Sequence changes in a minibinder against a bacterial DUF302 domain-containing protein

The target surface covered by the binder was largely helical, with acidic, polar and hydrophobic side chains lying close together and a few strand and loop residues completing the site. It belonged to a bacterial DUF302 domain-containing protein, and the binder was a helical miniprotein of 84 residues.

Target sequence: MKAILLVLTLYFLISCSQFQPAAQIYERTSPYSFDDTLLNLDIAISEQNYRIIHRSHIGQAVRDRGDDDFPLATITNFCNITYAKEMMQINPQLINEMPCFISVRQSGSDGVVVSTKLMDEDVADTKQSEFAKKINLNLKTIIGATIE

Starting binder sequence: MTAKEKRLLKLFKEDYGWLFEDASPEEQAEIVRDAIEFLADYFAMSKEERKRVRKLLKKARKSDDPDDKAFAATAQHAFVHVTQ

Co-folded model of the target and the binder:
Amino acid sequence: MKAILLVLTLYFLISCSQFQPAAQIYERTSPYSFDDTLLNLDIAISEQNYRIIHRSHIGQAVRDRGDDDFPLATITNFCNITYAKEMMQINPQLINEMPCFISVRQSGSDGVVVSTKLMDEDVADTKQSEFAKKINLNLKTIIGATIE
Amino acid sequence: MTAKEKRLLKLFKEDYGWLFEDASPEEQAEIVRDAIEFLADYFAMSKEERKRVRKLLKKARKSDDPDDKAFAATAQHAFVHVTQ
Repeated sequence: MKAILLVLTLYFLISCSQFQPAAQIYERTSPYSFDDTLLNLDIAISEQNYRIIHRSHIGQAVRDRGDDDFPLATITNFCNITYAKEMMQINPQLINEMPCFISVRQSGSDGVVVSTKLMDEDVADTKQSEFAKKINLNLKTIIGATIE
Repeated sequence: MTAKEKRLLKLFKEDYGWLFEDASPEEQAEIVRDAIEFLADYFAMSKEERKRVRKLLKKARKSDDPDDKAFAATAQHAFVHVTQ
């Protein structure tokens, strides 16, 4: 009896950990429509002194090929040239994390989700760690303003 | 037109050619100048005034009036391209 209860408890704990999101993903639910969320995002990026450089309307592209009900999803890429220069001077390999992006997607009954991937702050180089913290604060600020 | 304005006009035409479909060269220059002026005015506003403007832009985008849609598109275009 006690051994069976212990196994069921361990199984429940293992199942719970499988549903936790990845630590590097930062996302929030928007109270606005998909299109209003995108407008708010454009403004928030501008207010944080970034320039939008590309948008990928992935969901609309799928709909245009005939799947009219496919969830809308857009990836917005943006950059600040001063930060890009600073990043390359710290560690040129960080170019593989450029440009910054924020995605907006329809998520069924959960509504509209605004999401990004944060830079790794847990690195030995103090300059790289401090830069990552600055960029991650900017990303969180943009997402917070988008959903206000 | 300044060099900045000429660069912005090229970007606007590449991204939002429909805004310029029937516009004269003078109208095209005015659209770019209006976008620059809008953004400067917006960032001079208080937070409460900016919030009010954001609500007006959302309404204009959904309006059936083509002039409201063009205004909203021009304003959003300013946020995308002029913010530097």

All structures, and the effect of every swap on binding, were inferred by computation and not measured. Each variant was made from, and compared with, the working design, meaning the best binder up to that point. Swaps always refer to binder residues.

1. H81R, in helix 5, was predicted to bind more weakly than the starting design. Neither sequence could be placed reliably on the target, so no contact explained why the long, positively charged arginine fared worse than histidine. The starting sequence remained the working design.

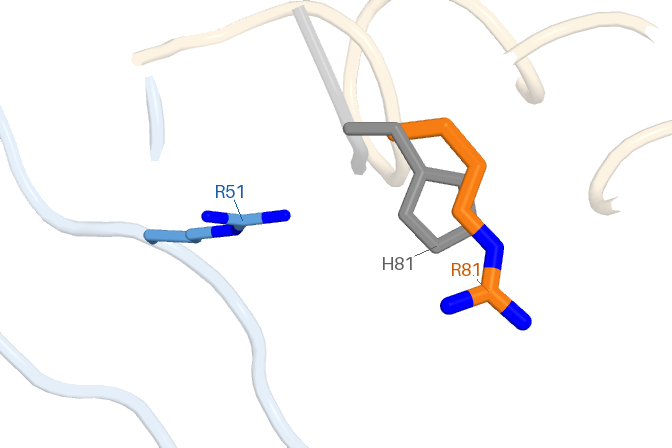
H81R is shown with target R51, with the old side chain in gray, the new one in orange and the target residue in blue. Here and below, any dashes link polar atoms that lie close in one sampled model; the discussion ignores those that don't recur across predictions.

2. Y42L, in helix 3, also gave weaker predicted binding and was dropped. The swap replaced an aromatic ring and its hydroxyl with a smaller aliphatic group. The binder's position was uncertain both before and after, which left the structural cause open.

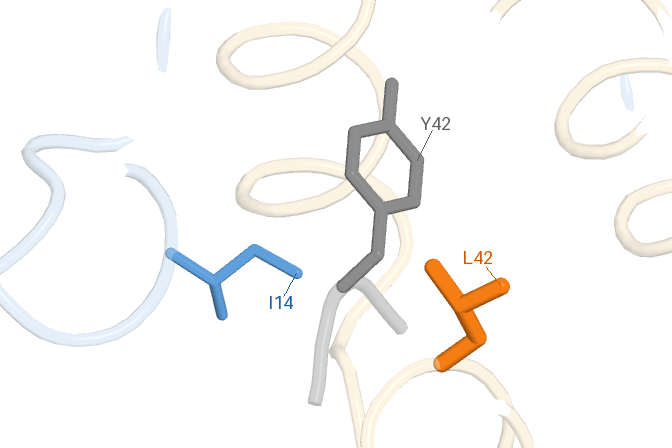
Y42L is shown with target I14, with the old binder laid onto the new pose.

3. K58R, in helix 4, was predicted to bind more tightly and became the working design. The binder now took up a well-defined position, in which its R58 lay against target Y32 and D36 and hydrogen-bonded to target N40. Lysine and arginine carry the same charge, so the benefit probably came from arginine's flat guanidinium group, which offers a broader packing surface and more hydrogen-bond donors.

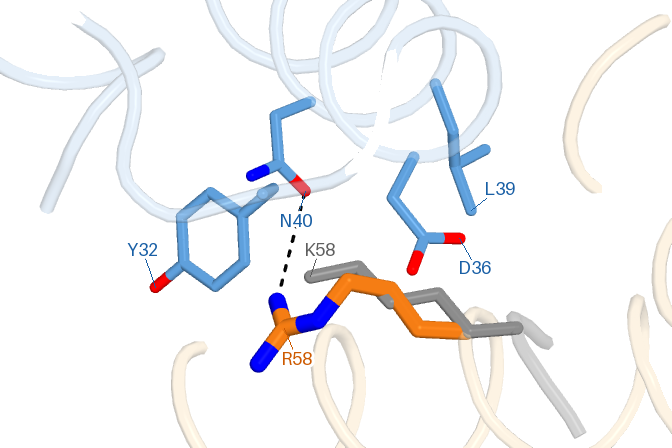
K58R is shown with target Y32, D36, L39 and N40.

4. Q76R, in helix 5, left predicted binding about the same and was not adopted. The glutamine had rested against target L39 and hydrogen-bonded to target D42. Arginine kept the packing and formed a salt bridge with that aspartate, but it also brought a positive charge close to target R55. The attraction and repulsion may have roughly cancelled.

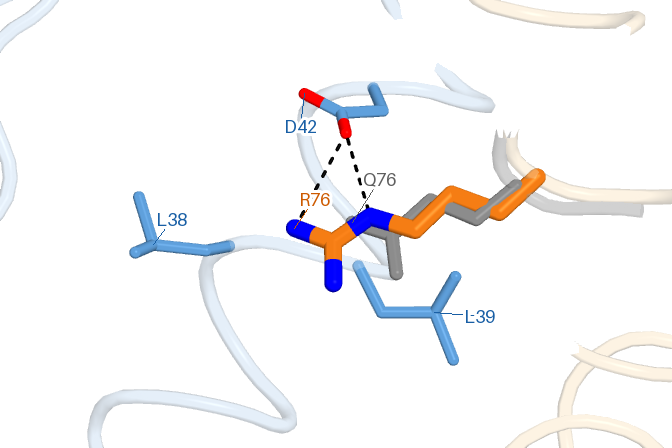
Q76R is shown with target L38, L39 and D42.

5. R50P/R58P/F79H was predicted to bind far more weakly and was rejected. In the working design, binder R50 on helix 4 formed a salt bridge with target E47, binder R58 engaged target Y32, D36 and N40, and binder F79 on helix 5 covered target I43 and S46. The variant had no dependable placement. Proline lacks the backbone amide hydrogen that a helix uses, so the two prolines may have distorted helix 4 besides removing its arginines, while histidine offered a more polar ring than phenylalanine. The share of each swap could not be separated.

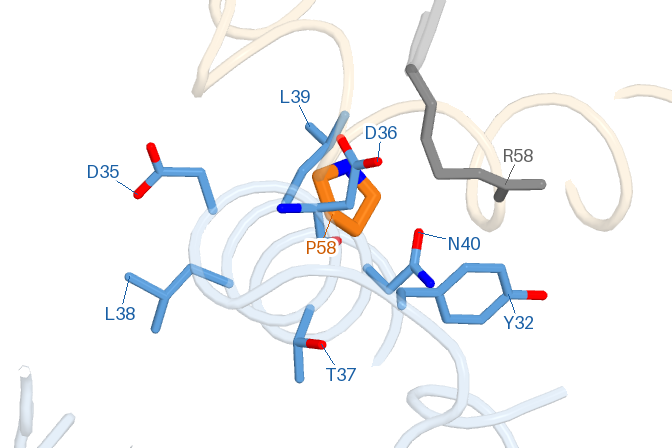
R58P is shown with target Y32 and D35 through N40, with the variant laid onto the earlier design's pose.

6. With F43N/Q76N/V80Q, predicted binding was again far weaker, and the working design stood. Binder F43 in helix 3 had lain against target S46 and E47. In helix 5, binder Q76 had reached target L39 and D42, and binder V80 had touched target D42 and I52. After the swaps the complex was no longer well defined. Making two hydrophobic contact residues polar while shortening the side chain at position 76 plausibly removed too much packing, although no single swap could be blamed.

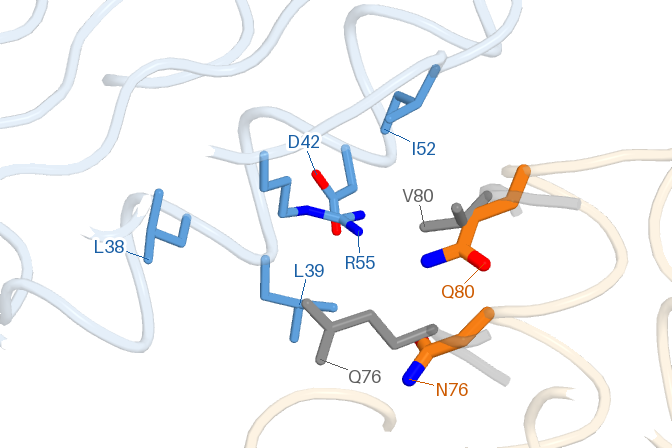
V80Q and Q76N are shown with target L38, L39, D42, I52 and R55.

7. V80I made no appreciable difference to predicted binding, and valine was retained. Isoleucine met the same target residues, D42 and I52. The site appeared to have room for a slightly larger branched hydrophobic side chain without rewarding the extra carbon.

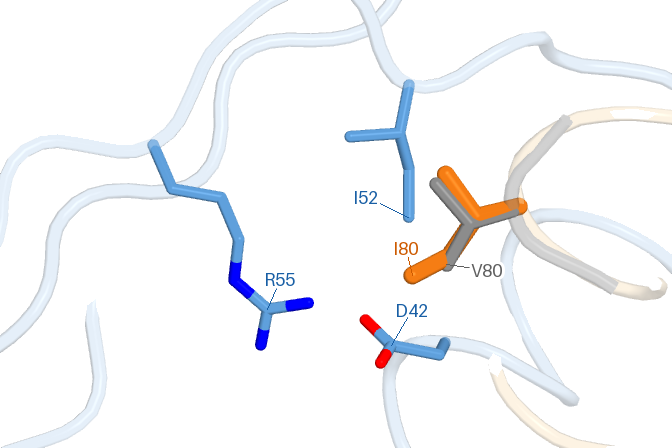
V80I is shown with target D42, I52 and R55.

8. R58V was predicted to bind far more weakly and was discarded. Without the arginine that had packed against target Y32 and D36 and hydrogen-bonded to target N40, the binder could no longer be positioned with confidence. Valine is short and uncharged, has no side-chain hydrogen-bond donor and is less suited to a helix. Any of these properties could have contributed, but as a single swap it identified binder position 58 as central to the modelled interface.

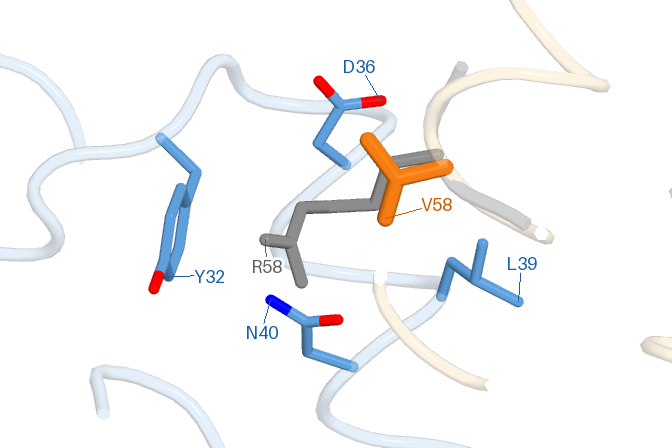
R58V is shown with target Y32, D36, L39 and N40.

9. Y42L/F43Y caused a large drop in predicted binding and was not kept. In helix 3, binder Y42 had lain over target I43 and E47 and hydrogen-bonded to that glutamate, while binder F43 had contacted target S46 and E47. No reliable arrangement emerged for the variant. Loss of the ring at position 42 was a plausible cause, in line with the effect of Y42L alone in variant 2, but the added hydroxyl at position 43 could also have mattered.

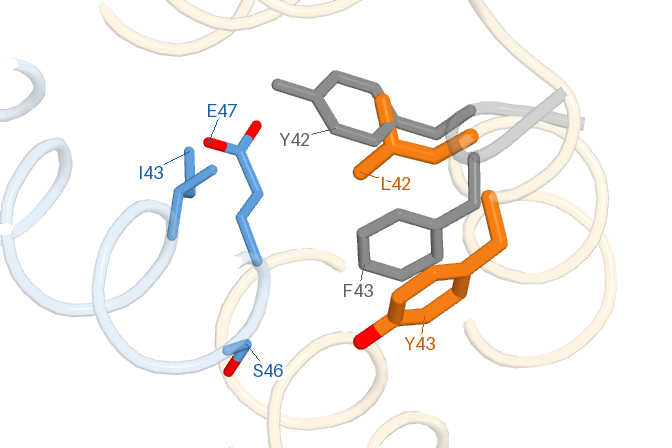
Y42L and F43Y are shown with target I43, S46 and E47.

10. D41E was predicted to bind about as tightly as the working design, which stayed unchanged. Although this helix 3 position adjoined two interface residues, neither aspartate nor glutamate made lasting contact with the target. A longer side chain of the same charge presumably had little to act on there.

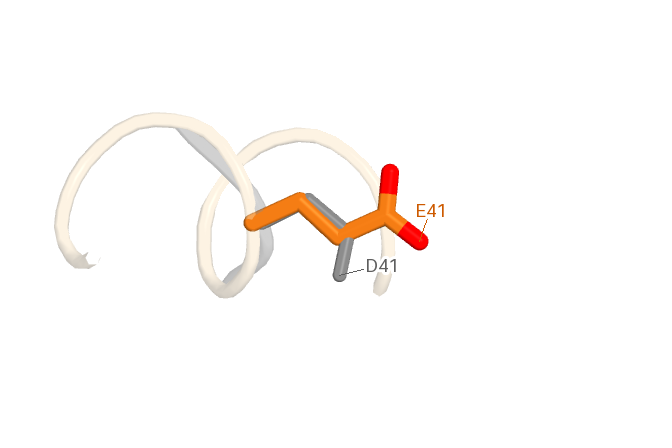
D41E is shown, with no target residue near enough to be drawn.

11. F43K/R54K/R61F/Q76R was predicted to bind more tightly, and all four swaps were carried forward. At binder position 43, lysine traded the ring's packing against target S46 and E47 for hydrogen bonds to the backbone of target S46 and to target N49. In helix 4, binder K54 preserved the arginine's contact with target I43 and its salt bridge with target E47. Binder F61, on the same helix, gave up salt bridges with target D35 and D36 and settled against the hydrophobic target L39. Binder R76 again touched target L39 and paired with target D42, close to the like charge of target R55. Elsewhere, binder T83 gained a hydrogen bond to target S46 and packing against target S46 and N49. Q76R alone had been neutral, which suggested that the gain depended on the other swaps or on the combination.

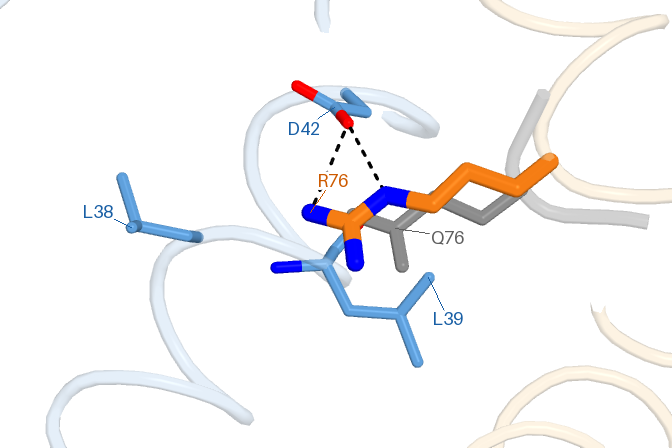
Q76R is shown beside target L38, L39 and D42.

12. R58K/T83N weakened predicted binding and was set aside. Binder K58 still hydrogen-bonded to target N40 but lost the arginine's packing against target Y32, D36 and L39. In the binder's terminal loop, N83 kept a hydrogen bond to target S46 and added others to the backbone of target S46 and Y50, but lacked the threonine's packing. Binder V80 gained a backbone-to-backbone hydrogen bond with target I52, while binder R50 lost its salt bridge with target E47. The new hydrogen bonds apparently did not make up for these losses. This agreed with the preference for arginine in variant 3, though neither swap was isolated here.

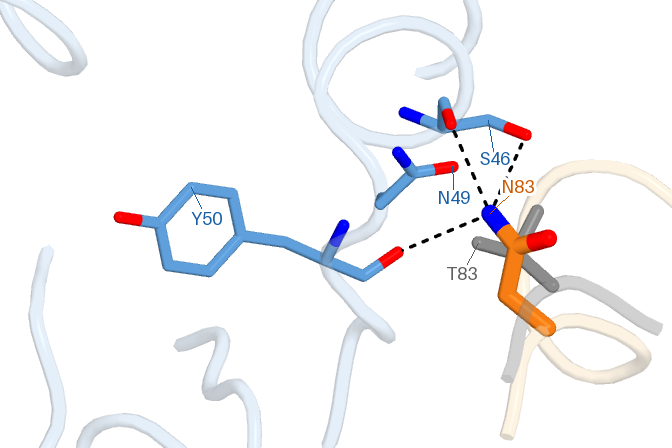
T83N is shown with target S46, N49 and Y50.

13. For G17P/Y42F/K69R, predicted binding was essentially unchanged, and the variant was not taken forward. Binder F42 kept the ring against target I43 and E47 while losing the tyrosine's hydrogen bond to the glutamate. Binder positions 17, in helix 2, and 69, in helix 5, had no persistent target contact before or after. Unless the swaps offset one another, the hydroxyl at position 42 seemed dispensable.

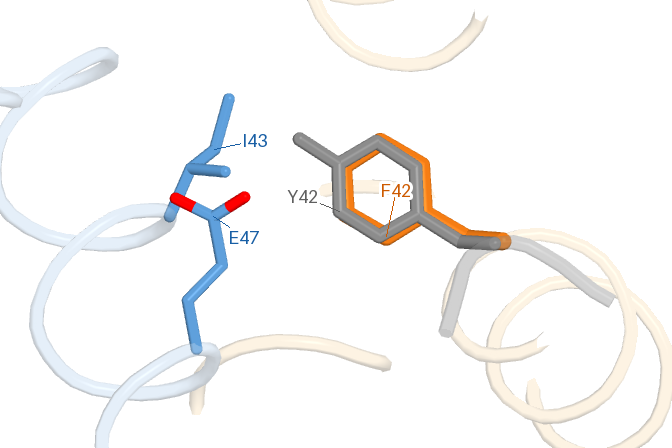
Y42F is shown with target I43 and E47.

14. F61R/R76Q/V80I was predicted to bind more weakly and was rejected. Restoring arginine at binder position 61 exchanged the contact with target L39 for packing against target D35 and a salt bridge with target D36. Binder Q76 stayed on target L39 but made a hydrogen bond to target D42 in place of the salt bridge, and binder I80 had the same partners as valine. Binder R58 also lost touch with target L39, while binder R7 no longer sat near the like charge of target R51. The same exchanges at positions 76 and 80 had been neutral on their own in an earlier background, so F61R and the reduced coverage of target L39 were the likeliest explanation, though an unproven one.

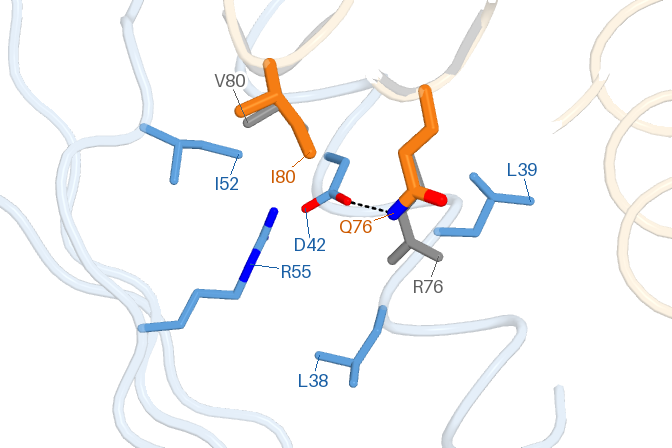
V80I and R76Q are shown with target L38, L39, D42, I52 and R55.

15. Y16A/E30Q neither tightened nor weakened predicted binding appreciably, and the working design was retained. Binder position 16, in a loop, and position 30, in helix 3, formed no stable target contacts in either sequence. This probably explained why removing a large ring and a negative charge had so little effect.

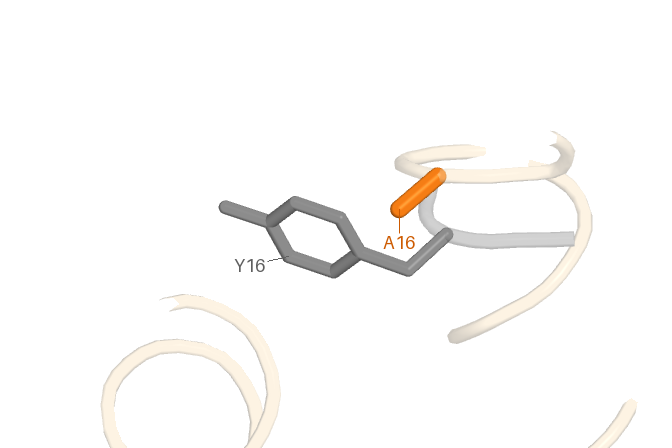
Y16A is shown, with no target residue close enough to appear.

16. Y42F/H77Q was predicted to bind more tightly and replaced the working design. As before, binder F42 lay against target I43 and E47 without the tyrosine's hydrogen bond. Binder position 77, in helix 5, did not consistently touch the target as either histidine or glutamine, and binder Q84 lost its contact with target R51. These contacts did not explain the gain. Y42F had also been part of the neutral variant 13, so H77Q or the pairing may have been responsible.

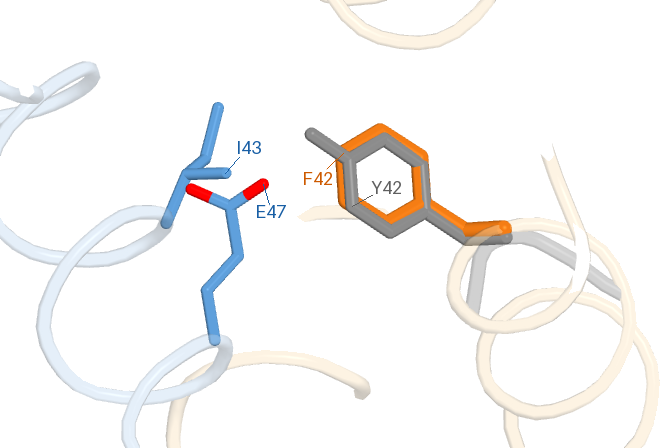
Y42F is shown beside target I43 and E47.

17. L39V/F42I, both in helix 3, made predicted binding far weaker and was discarded. Binder L39 had only grazed target S46, whereas binder F42 had packed against target I43 and E47. The variant's position on the target was uncertain. As in variants 2 and 9, an aliphatic residue at position 42 accompanied a decline, which suggested a need for the flat ring. However, both new residues branch close to the backbone and could have destabilized the helix, so a contribution from L39V was not excluded.

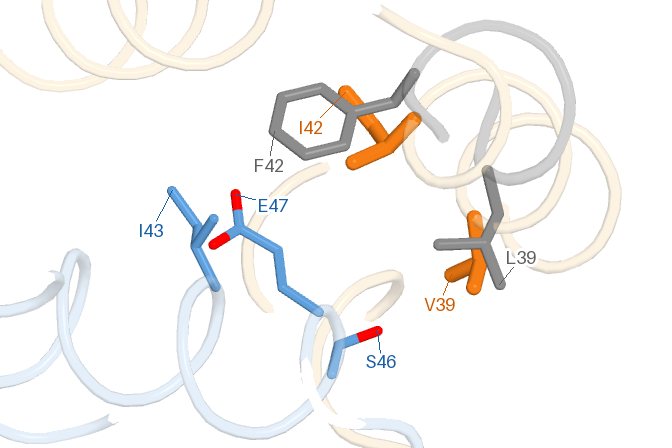
F42I and L39V are shown with target I43, S46 and E47.

18. K4R/G17P/E48K gave tighter predicted binding and was adopted. The swaps lay in helices 1, 2 and 4, respectively, and none of these positions held a lasting target contact before or after. The only contact gained was the return of binder Q84 against target R51. E48K made the binder more positive, which might have suited the acidic site, and proline might have stiffened the start of helix 2, although G17P had also appeared in the neutral variant 13. The contacts did not establish either explanation.

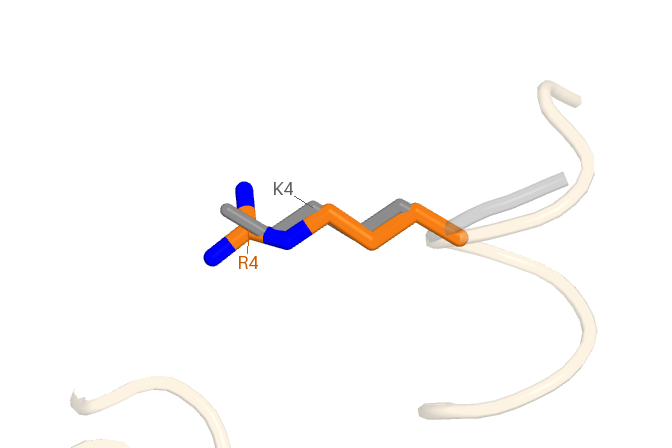
K4R is shown, with no target residue within drawing range.

Variant 18 was the best design overall and differed from the start by K4R/G17P/Y42F/F43K/E48K/R54K/K58R/R61F/Q76R/H77Q. It was predicted to bind far more tightly than the starting design, and its interface was modelled with confidence.

Final binder sequence: MTAREKRLLKLFKEDYPWLFEDASPEEQAEIVRDAIEFLADFKAMSKKERKRVKKLLRKAFKSDDPDDKAFAATARQAFVHVTQ

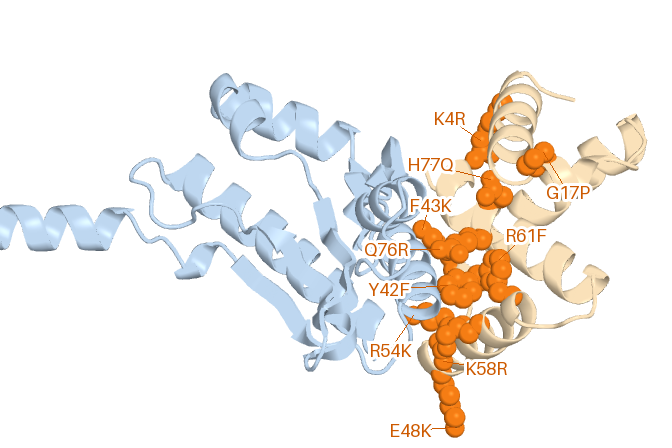
The whole final complex is shown with the target in pale blue, the binder in pale orange and the side chains that differ from the start as orange spheres.

Taken together, the predictions favored a binder that covered target L39 and I43 with hydrophobic groups and met the surrounding acidic residues with positive side chains. The clearest preference was for arginine at binder position 58, where it packed against target Y32, D36 and L39 and hydrogen-bonded to target N40. An aromatic ring at binder position 42, over target I43 and E47, was also favored, with either tyrosine or phenylalanine serving. Phenylalanine at binder position 61, on target L39, and lysine at position 43, bonding to target S46 and N49, were supported only as part of a combination. Binder position 80 accepted valine or isoleucine against target D42 and I52, and position 76 accepted glutamine or arginine as a partner for target D42.

Other contacts in the final model were not tested individually. Binder R50 and K54 formed salt bridges with target E47, and binder K62 formed one with target D36. Binder F79 covered target I43 and S46, while binder T83 and Q84 extended the interface along target S46, N49 and R51.

The predictions argued against valine or lysine at binder position 58, aliphatic residues at position 42 and, in the starting background, arginine at position 81. They also disfavored the combinations that put prolines into helix 4 alongside histidine at position 79, or amides at positions 43 and 80 alongside a shorter side chain at position 76. Extra hydrogen bonds or salt bridges did not reliably tighten predicted binding, and the favored designs were those that made polar contacts while keeping the target's hydrophobic side chains covered.